Engineer: Which surface of the target, the flagellar assembly protein FliW from Gryllotalpicola, does our nanobody cover?

Analyst: A patch of strands and loops, mixing hydrophobic and charged side chains, beside the C-terminal helix. All structures and outcomes here are computed predictions about the interface, not measurements.

Engineer: Both chains are numbered sequentially, without an antibody scheme.

Target: MSATVELIAPLAGIPGTSYVIDEVDAGLFTLRSLSEPLRLFVVEGASLPTYQPELDDAQIAALGLTEPDDAELYVVVNPADGTPTLNLLAPIIVNRHSRRGAQLVLDASRWPLRASLDELLAS

Starting binder: QVQLQESGGGLVQAGGSLRLSCTVSGRISSRSYVGWFRQAAGKGREFVAAMRWSSGSTYHTDSVKGRFTISKDSAKNTMYLQMNSLKPEDTAVYYCAHFLYLDRSTGETLTLNWGQGTQVTVSS

The two are predicted to dock like this:
């Protein structure tokens, strides 16, 4: 059994707030709902070296983050036939200590909703 | 983006051999695999063999282990599937694939790209 994640609000379009996150390969995780027969692939932010989003003070406070190392950052993979994409606009941030998290919407002028996964991982 | 092109398919008698090639254009993530799936008529796509691109570690489904060998030529950016002791049951369209995840017990995949496929037909 892997670590839990308790979201402070549901992900858009998905009921429930309780998930299990599990690493299935280096830097690749699943986020599995405890309330729905649903699971998402997520990529840890450390695997995306050019992706260093800034959180505002309200976002930091909502998650109880006191230091940068308190945050686990995950980016949702939208698996599509032939060309999966990354949601860089709305990462999931988890406080590593409390296991509380949220999907946070960032600045759309800086971060795309659908970024190419294979181009971002090719390094 | 990554593109994959298969070649080398054909008709062969049982017991024969073929070598499939997959030419890769573009950059492959160090975390990903390149490998082979096959689809027989009326069936789903099934895993055959793969290589973790960075390390060269290889994996084969049980039904082809010992008969099929996956390898690569890094200078040509090309992966090969050497198929020996072919059986009629190996008849399928063979696809090269670039993928991040395969659960061998369930067949679940996170596939990034597929090739167009090459037909292998093994006559009895």
């Amino acid at each position: 059994m892997s670590a839990t994640v308790e979201l402070i609000a549901p992900l858009a379009g998905i009921p429930g707030t309780s998930y299990v996150i599990d690493e299935v390969d280096a830097g690749l995780f699943t986020l599995r709902s405890l309330s729905e027969p649903l699971r998402l692939f997520v990529v840890e932010g450390a695997s995306l070296p050019t992706y260093q989003p800034e959180l505002d003070d309200a976002q930091i406070a909502a998650l109880g983050l006191t230091e940068p190392d308190d945050a686990e950052l995950y980016v949702v993979v939208n698996p599509a036939d032939g060309t999966p994409t990354l949601n860089l606009l709305a990462p999931i941030i988890v406080n590593r200590h409390s296991r509380r998290g949220a999907q946070l919407v960032l600045d759309a002028s800086r971060w795309p909703l659908r970024a190419s996964l294979d181009e971002l991982l090719a390094s | 983006q990554v593109q994959l092109q298969e070649s080398g398919g054909g008709l062969v008698q049982a017991g024969g051999s073929l070598r499939l090639s997959c030419t890769v254009s573009g950059r492959i993530s160090s975390r990903s695999y390149v490998g082979w799936f096959r689809q027989a008529a009326g069936k789903g796509r099934e895993f055959v063999a793969a290589m973790r691109w960075s390390s060269g570690s290889t994996y084969h489904t049980d039904s082809v282990k010992g008969r099929f060998t996956i390898s690569k030529d890094s200078a040509k950016n090309t992966m090969y599937l050497q198929m020996n002791s072919l059986k009629p049951e190996d008849t399928a369209v063979y696809y090269c694939a670039h993928f991040l995840y395969l659960d061998r017990s369930t067949g679940e995949t996170l596939t990034l790209n597929w090739g167009q496929g090459t037909q292998v037909t093994v006559s009895s």

Does Ser32Val, in the binder's CDR1, undermine binding?

Analyst: No, predicted binding improves greatly. The starting binder has no reliable placement, whereas this one settles with Val32 grazing target Leu121. So light a contact hardly explains the gain. This becomes the parent sequence.

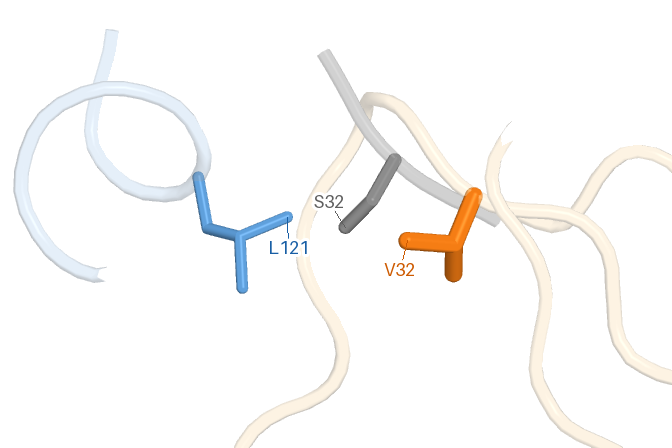
Ser32Val near target Leu121, with the old side chain gray, the new one orange and the target blue. Throughout, dashed lines are the polar contacts of just the one model drawn; the discussion ignores those that don't recur across predictions.

Engineer: Would Ser29Pro with Arg52Met be a gain or a loss?

Analyst: A large predicted loss, with no dependable pose. In the parent, Ser29 packs against target Leu121 and hydrogen-bonds to its backbone, while CDR2's Arg52 forms a salt bridge with target Asp25. Proline lacks the hydroxyl and methionine the charge, so either could be responsible.

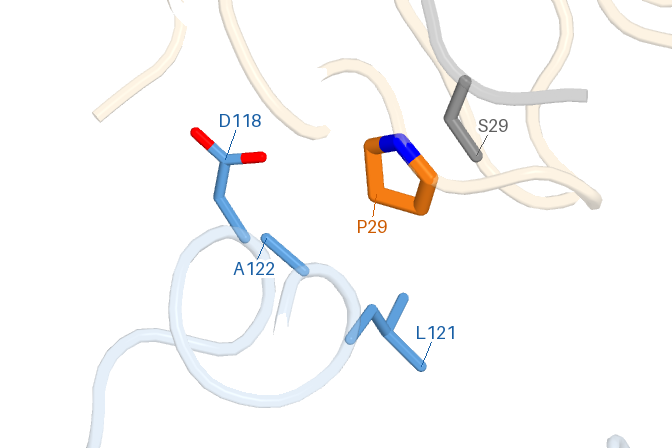
Ser29Pro beside target Asp118, Leu121 and Ala122.

Engineer: How do Tyr33His and Tyr101Trp look for binding?

Analyst: Promising: predicted binding improves, and both carry forward. Neither residue at 33 holds a steady contact. In CDR3, Trp101 keeps the tyrosine's packing against target Val24 and Phe41 and adds Arg39. The broader ring may help, but its effect isn't isolated.

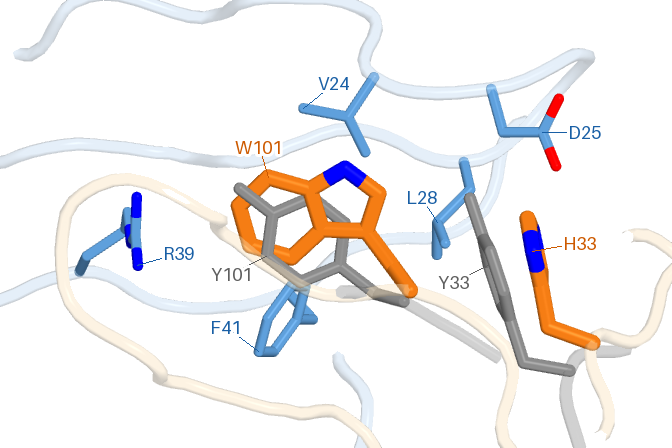
Tyr101Trp and Tyr33His with target Val24, Asp25, Leu28, Arg39 and Phe41.

Engineer: Does Leu100Phe undermine what the parent does well?

Analyst: Yes, severely, in the prediction, and the binder no longer docks convincingly. Leu100 lightly touches target Asp25, Leu28, Leu120 and Leu121. Phenylalanine is also hydrophobic, so I infer that shape matters here.

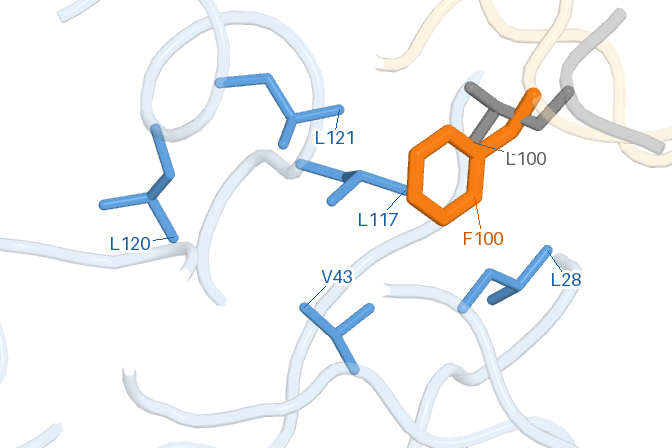
Leu100Phe among target Leu28, Val43, Leu117, Leu120 and Leu121.

Engineer: Would Arg27Asn, Ser29Asn, Asp103Arg and Thr111Ile together be a gain or a loss?

Analyst: A heavy predicted loss, leaving the placement uncertain. The parent's Arg27 only brushes target Leu121, and Thr111 brushes Gly82 and Pro84. Likelier causes are disturbing Ser29's hydrogen bond and reversing the charge of Asp103, which pairs with target Arg39.

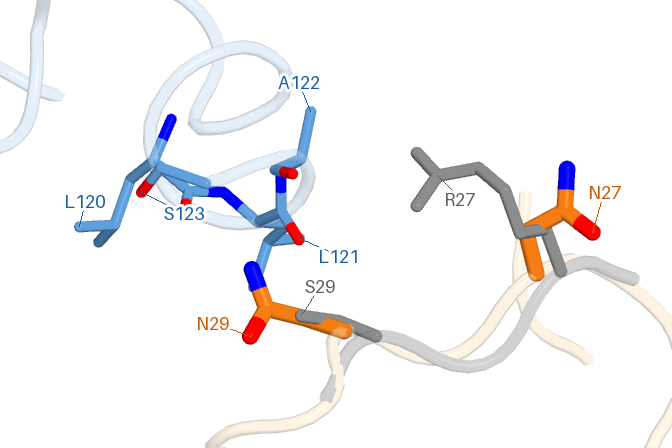
Ser29Asn and Arg27Asn, laid onto the parent's pose, near target Leu120 through Ser123.

Engineer: How about Val32Gly, Ser55Asp, Trp101Gly and Leu110Val?

Analyst: Promising: modelled binding improves, and all four join the parent. Gly32 gives up the light touch on target Leu121, and position 55 still has no steady contact. Gly101 merely grazes target Asp25 and Leu28, so the big ring is dispensable in this combination. Val110 keeps the leucine's packing on target Leu28, Phe41 and Pro84 and adds Val77.

Elsewhere, binder His33 and Ser105 gain hydrogen bonds to target Asp25 and Arg39 respectively, and Leu100 packs against Leu121. Binder Glu108 loses its salt bridge to Arg39, and Leu112 its backbone hydrogen bond to Thr83. Smaller side chains may let the loops reseat, but no single mutation earns the credit.

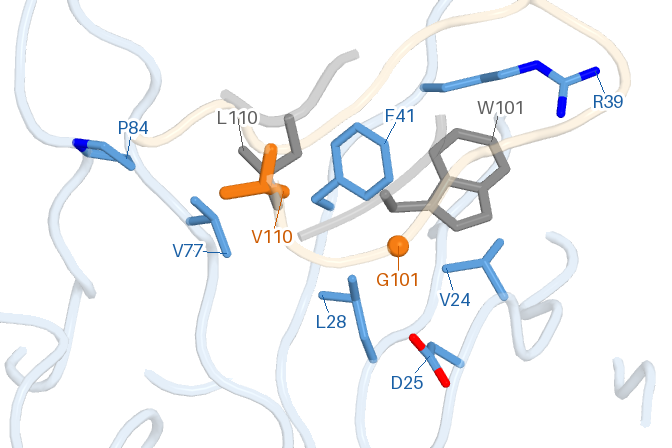
Leu110Val and Trp101Gly with target residues including Leu28, Phe41, Val77 and Pro84.

Engineer: Do Ser29Thr, Leu102Ile, Asp103Ser and Ser105Asp undermine the new parent?

Analyst: Yes, predicted binding falls. Thr29 still packs on target Leu121 but loses the hydrogen bond, and position 102 skims target Val24 either way. Ser103 surrenders the salt bridge to target Arg39 and most of the packing on Thr30 and Phe41. Asp105 replaces a hydrogen bond to Arg39 with a salt bridge, apparently without making up the difference.

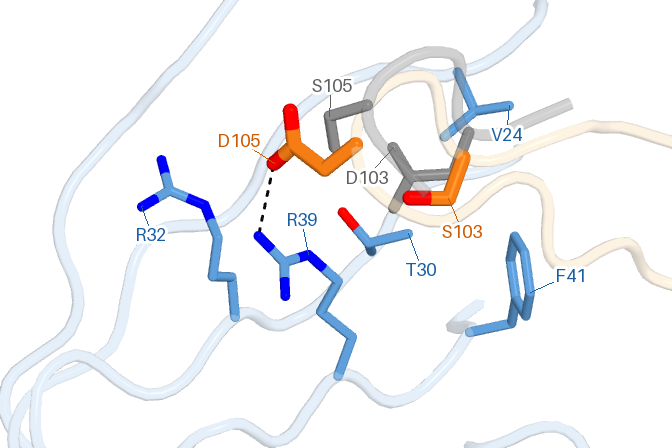
Asp103Ser and Ser105Asp with target Val24, Thr30, Arg32, Arg39 and Phe41.

Engineer: Gain or loss for Leu100Gln with Val110Pro?

Analyst: A steep predicted loss, without a trustworthy pose. Both parent residues pack on hydrophobic target surface. Glutamine would bring a polar amide toward target Leu121, and proline could distort CDR3 where it meets Phe41.

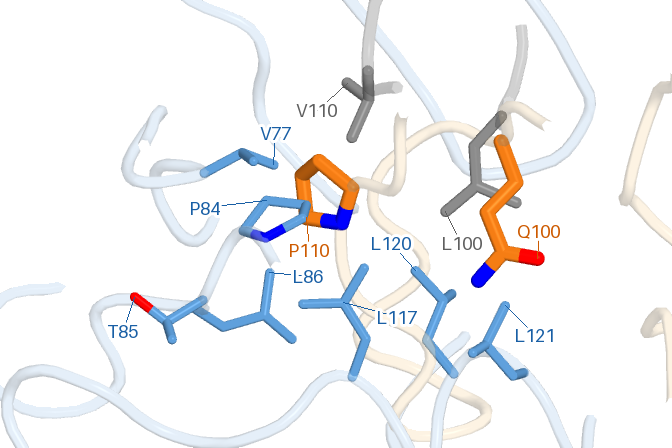
Val110Pro and Leu100Gln, laid onto the parent's pose, near target Val77, Pro84, Leu117 and Leu121.

Engineer: How do Leu100Arg, Asp103Gln, Thr106Tyr and Val110Ile look?

Analyst: Very poor; predicted binding deteriorates and no clear placement emerges. Arg100 would put a charge among target leucines, and Gln103 cannot form the salt bridge. The other two enlarge side chains already packed against target Arg39 and the Phe41 patch. Any could contribute.

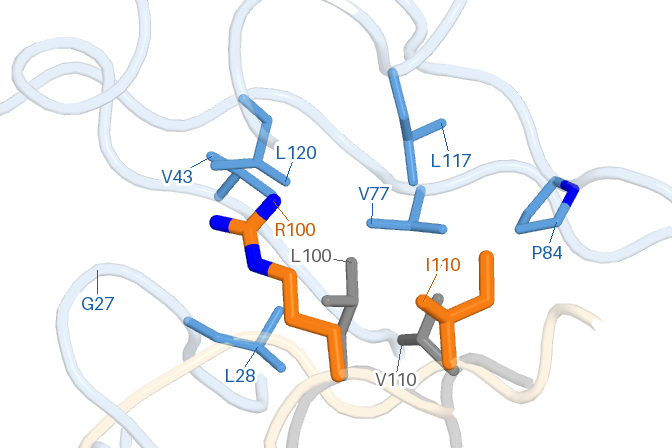
Val110Ile and Leu100Arg, laid onto the parent's pose, near target Leu28, Val77, Pro84 and Leu120.

Engineer: Do Arg31Tyr and Leu102Phe undermine the parent?

Analyst: Yes, badly, and the predicted docking becomes unreliable. Arg31 hydrogen-bonds to target Ser47, Ser123 and the backbones of Ala26 and Leu120, and packs on Leu120. Tyrosine probably cannot reproduce that network, though the added bulk at 102, near target Val24, may also matter.

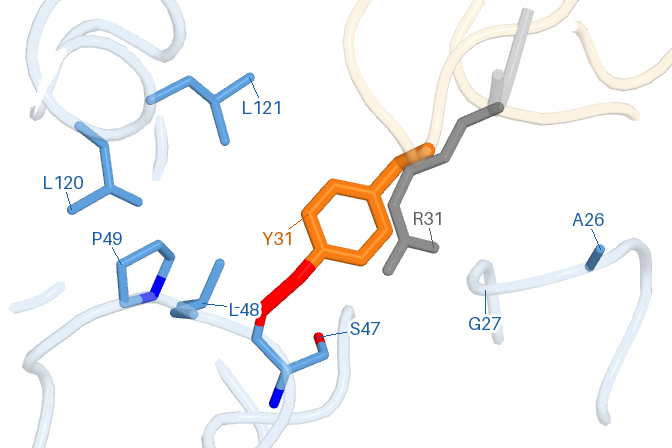
Arg31Tyr with target residues including Ala26, Ser47 and Leu120.

Engineer: Would Asp103Ile with Glu108Val be a gain or a loss?

Analyst: A large computed loss, with the pose in doubt. Both acids pack against target Phe41, so hydrophobic replacements might seem suitable. But they remove negative charge near target Arg39, including Asp103's salt bridge, which plausibly costs more.

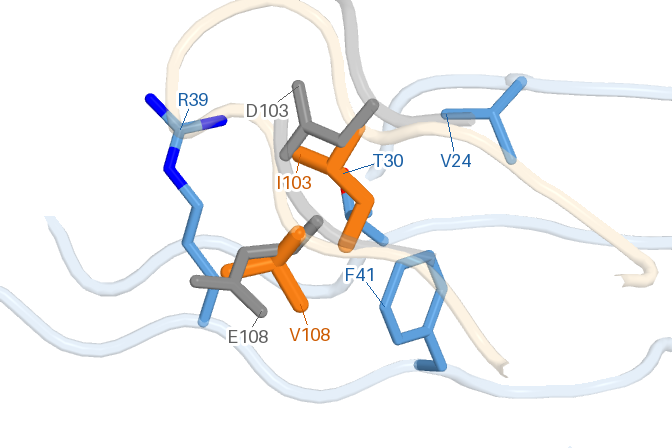
Asp103Ile and Glu108Val, laid onto the parent's pose, with target Val24, Thr30, Arg39 and Phe41.

Engineer: How does Thr109Ile look?

Analyst: Poor; predicted binding weakens. Either residue just grazes target Phe41, so the effect seems indirect. Binder Val110 loses its packing on target Leu28, while Leu100 moves from Leu121 to Leu28 and Leu120.

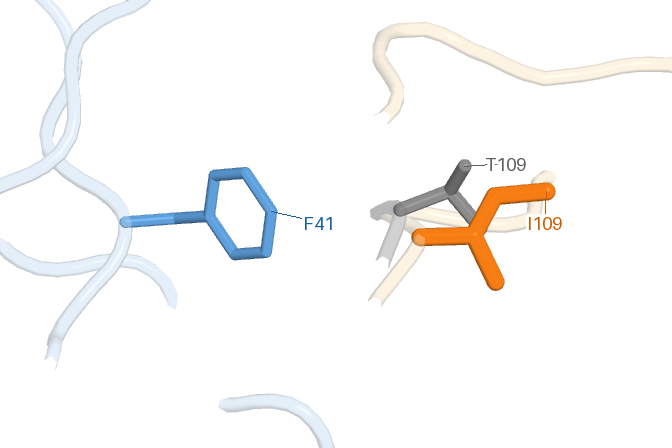
Thr109Ile beside target Phe41.

Engineer: Do Ser105Tyr and Leu112Tyr undermine the parent?

Analyst: Yes, sharply, in the model. Tyr105 packs on target Arg39 but loses the hydrogen bond. Tyr112 keeps target Pro84, reaches Leu117 and hydrogen-bonds to Asp118, and binder Leu100 gains Leu28. However, Ser29 loses its packing on target Leu121, and Arg31 its hold on Leu120. The new contacts seem to come at CDR1's expense.

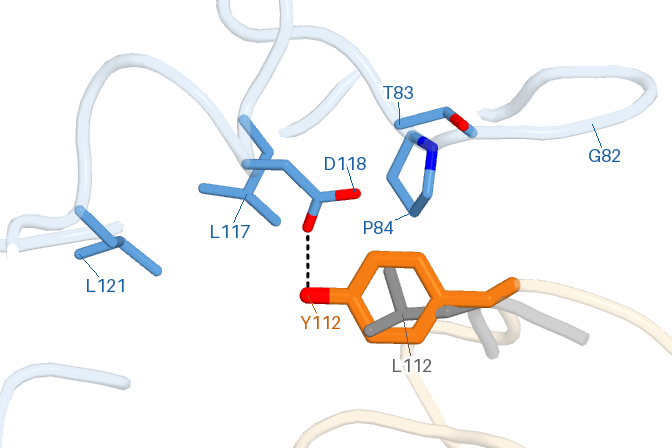
Leu112Tyr with target residues including Pro84, Leu117 and Asp118.

Engineer: Gain or loss for Arg31Ile, His33Arg, Val110Ile and Thr111Leu?

Analyst: A major predicted loss, and the binder shifts. Ile31 only packs on target Ser47, forfeiting the arginine's hydrogen bonds, which is my main suspect. Arg33 gains a salt bridge to target Asp25 while Arg52 loses its own. Ile110 keeps the valine's partners, and Leu111 just brushes target Pro84. Other CDR3 contacts reshuffle, with Leu100 leaving target Leu121 for Leu117.

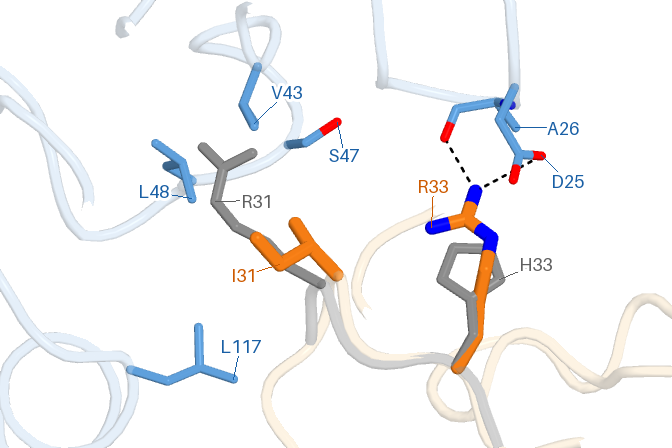
Arg31Ile and His33Arg, with the parent laid onto the new pose, near target Asp25, Ala26 and Ser47.

Engineer: How do Ser30Gly, Arg31Lys, Val110Leu and Leu112Ser look?

Analyst: Very poor, with far weaker predicted binding and no settled pose. Gly30 lacks the serine hydroxyl, at a position that hydrogen-bonds to target Ser123's backbone. Lysine keeps the charge but offers fewer hydrogen-bond donors than arginine. Leu110 adds bulk, and Ser112 offers target Pro84 less hydrophobic surface. I can't separate these effects.

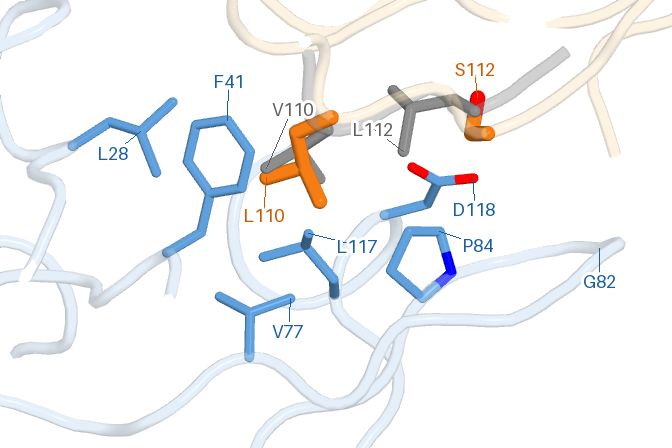
Val110Leu and Leu112Ser with target residues including Leu28, Phe41, Val77 and Pro84.

Engineer: Do Leu100Ile and Leu102Thr undermine the parent?

Analyst: Yes, predicted binding drops steeply. Ile100 packs on target Leu28 as well as Leu121, and Thr102 still skims Val24. Binder Ser30 takes a hydrogen bond to target Ser123 as Arg31 loses one, Leu112 gains Leu121, and Val110 loses Leu28. These exchanges don't readily explain so large a drop.

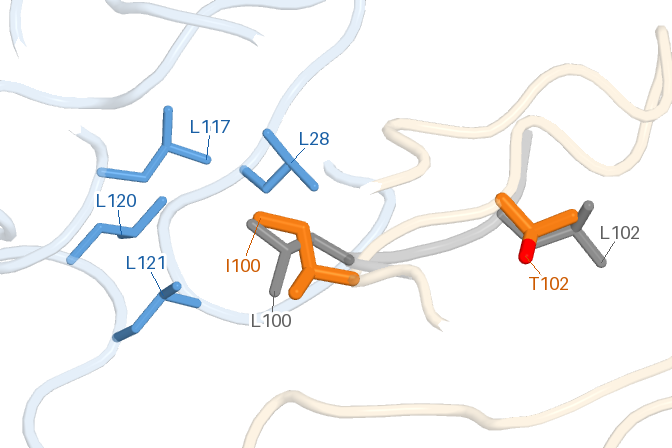
Leu100Ile and Leu102Thr with target Leu28, Leu117, Leu120 and Leu121.

Engineer: Which design comes out best overall?

Analyst: The one from round six, predicted to bind far better than the start, with a confident interface. It carries Ser32Gly, Tyr33His, Ser55Asp, Tyr101Gly and Leu110Val.

Final binder: QVQLQESGGGLVQAGGSLRLSCTVSGRISSRGHVGWFRQAAGKGREFVAAMRWSDGSTYHTDSVKGRFTISKDSAKNTMYLQMNSLKPEDTAVYYCAHFLGLDRSTGETVTLNWGQGTQVTVSS

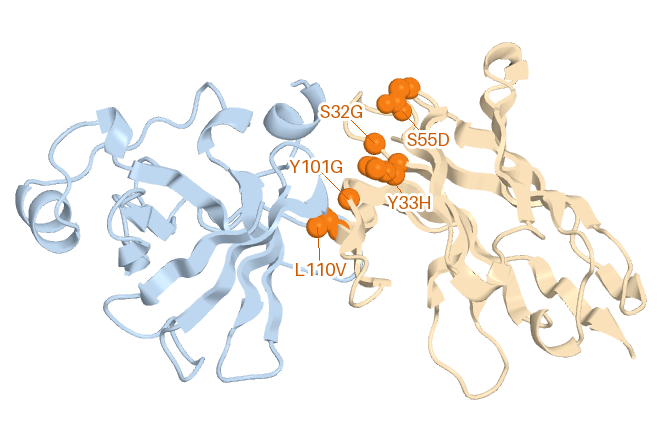
The final complex, with the target pale blue, the binder pale orange and the changed side chains as orange spheres.

Engineer: So what does this target want from a binder?

Analyst: The predictions favor serines at binder positions 29 and 30 and arginine at 31, hydrogen-bonding to the target's C-terminal end, with His33 and Arg52 meeting target Asp25. In CDR3, they favor Asp103, Ser105 and Thr106 around target Arg39, and Glu108 against Phe41. Hydrophobic packing comes from Leu100 on target Leu121, Val110 on Leu28, Phe41, Val77 and Pro84, and Leu112 on Pro84.

They disfavor Phe100 and Ile109, each tested alone. Every variant replacing Ser29, Arg31, Leu100 or Asp103 also fares worse, though mostly with other mutations present. Avoid adding bulk for new contacts if it loosens the existing ones.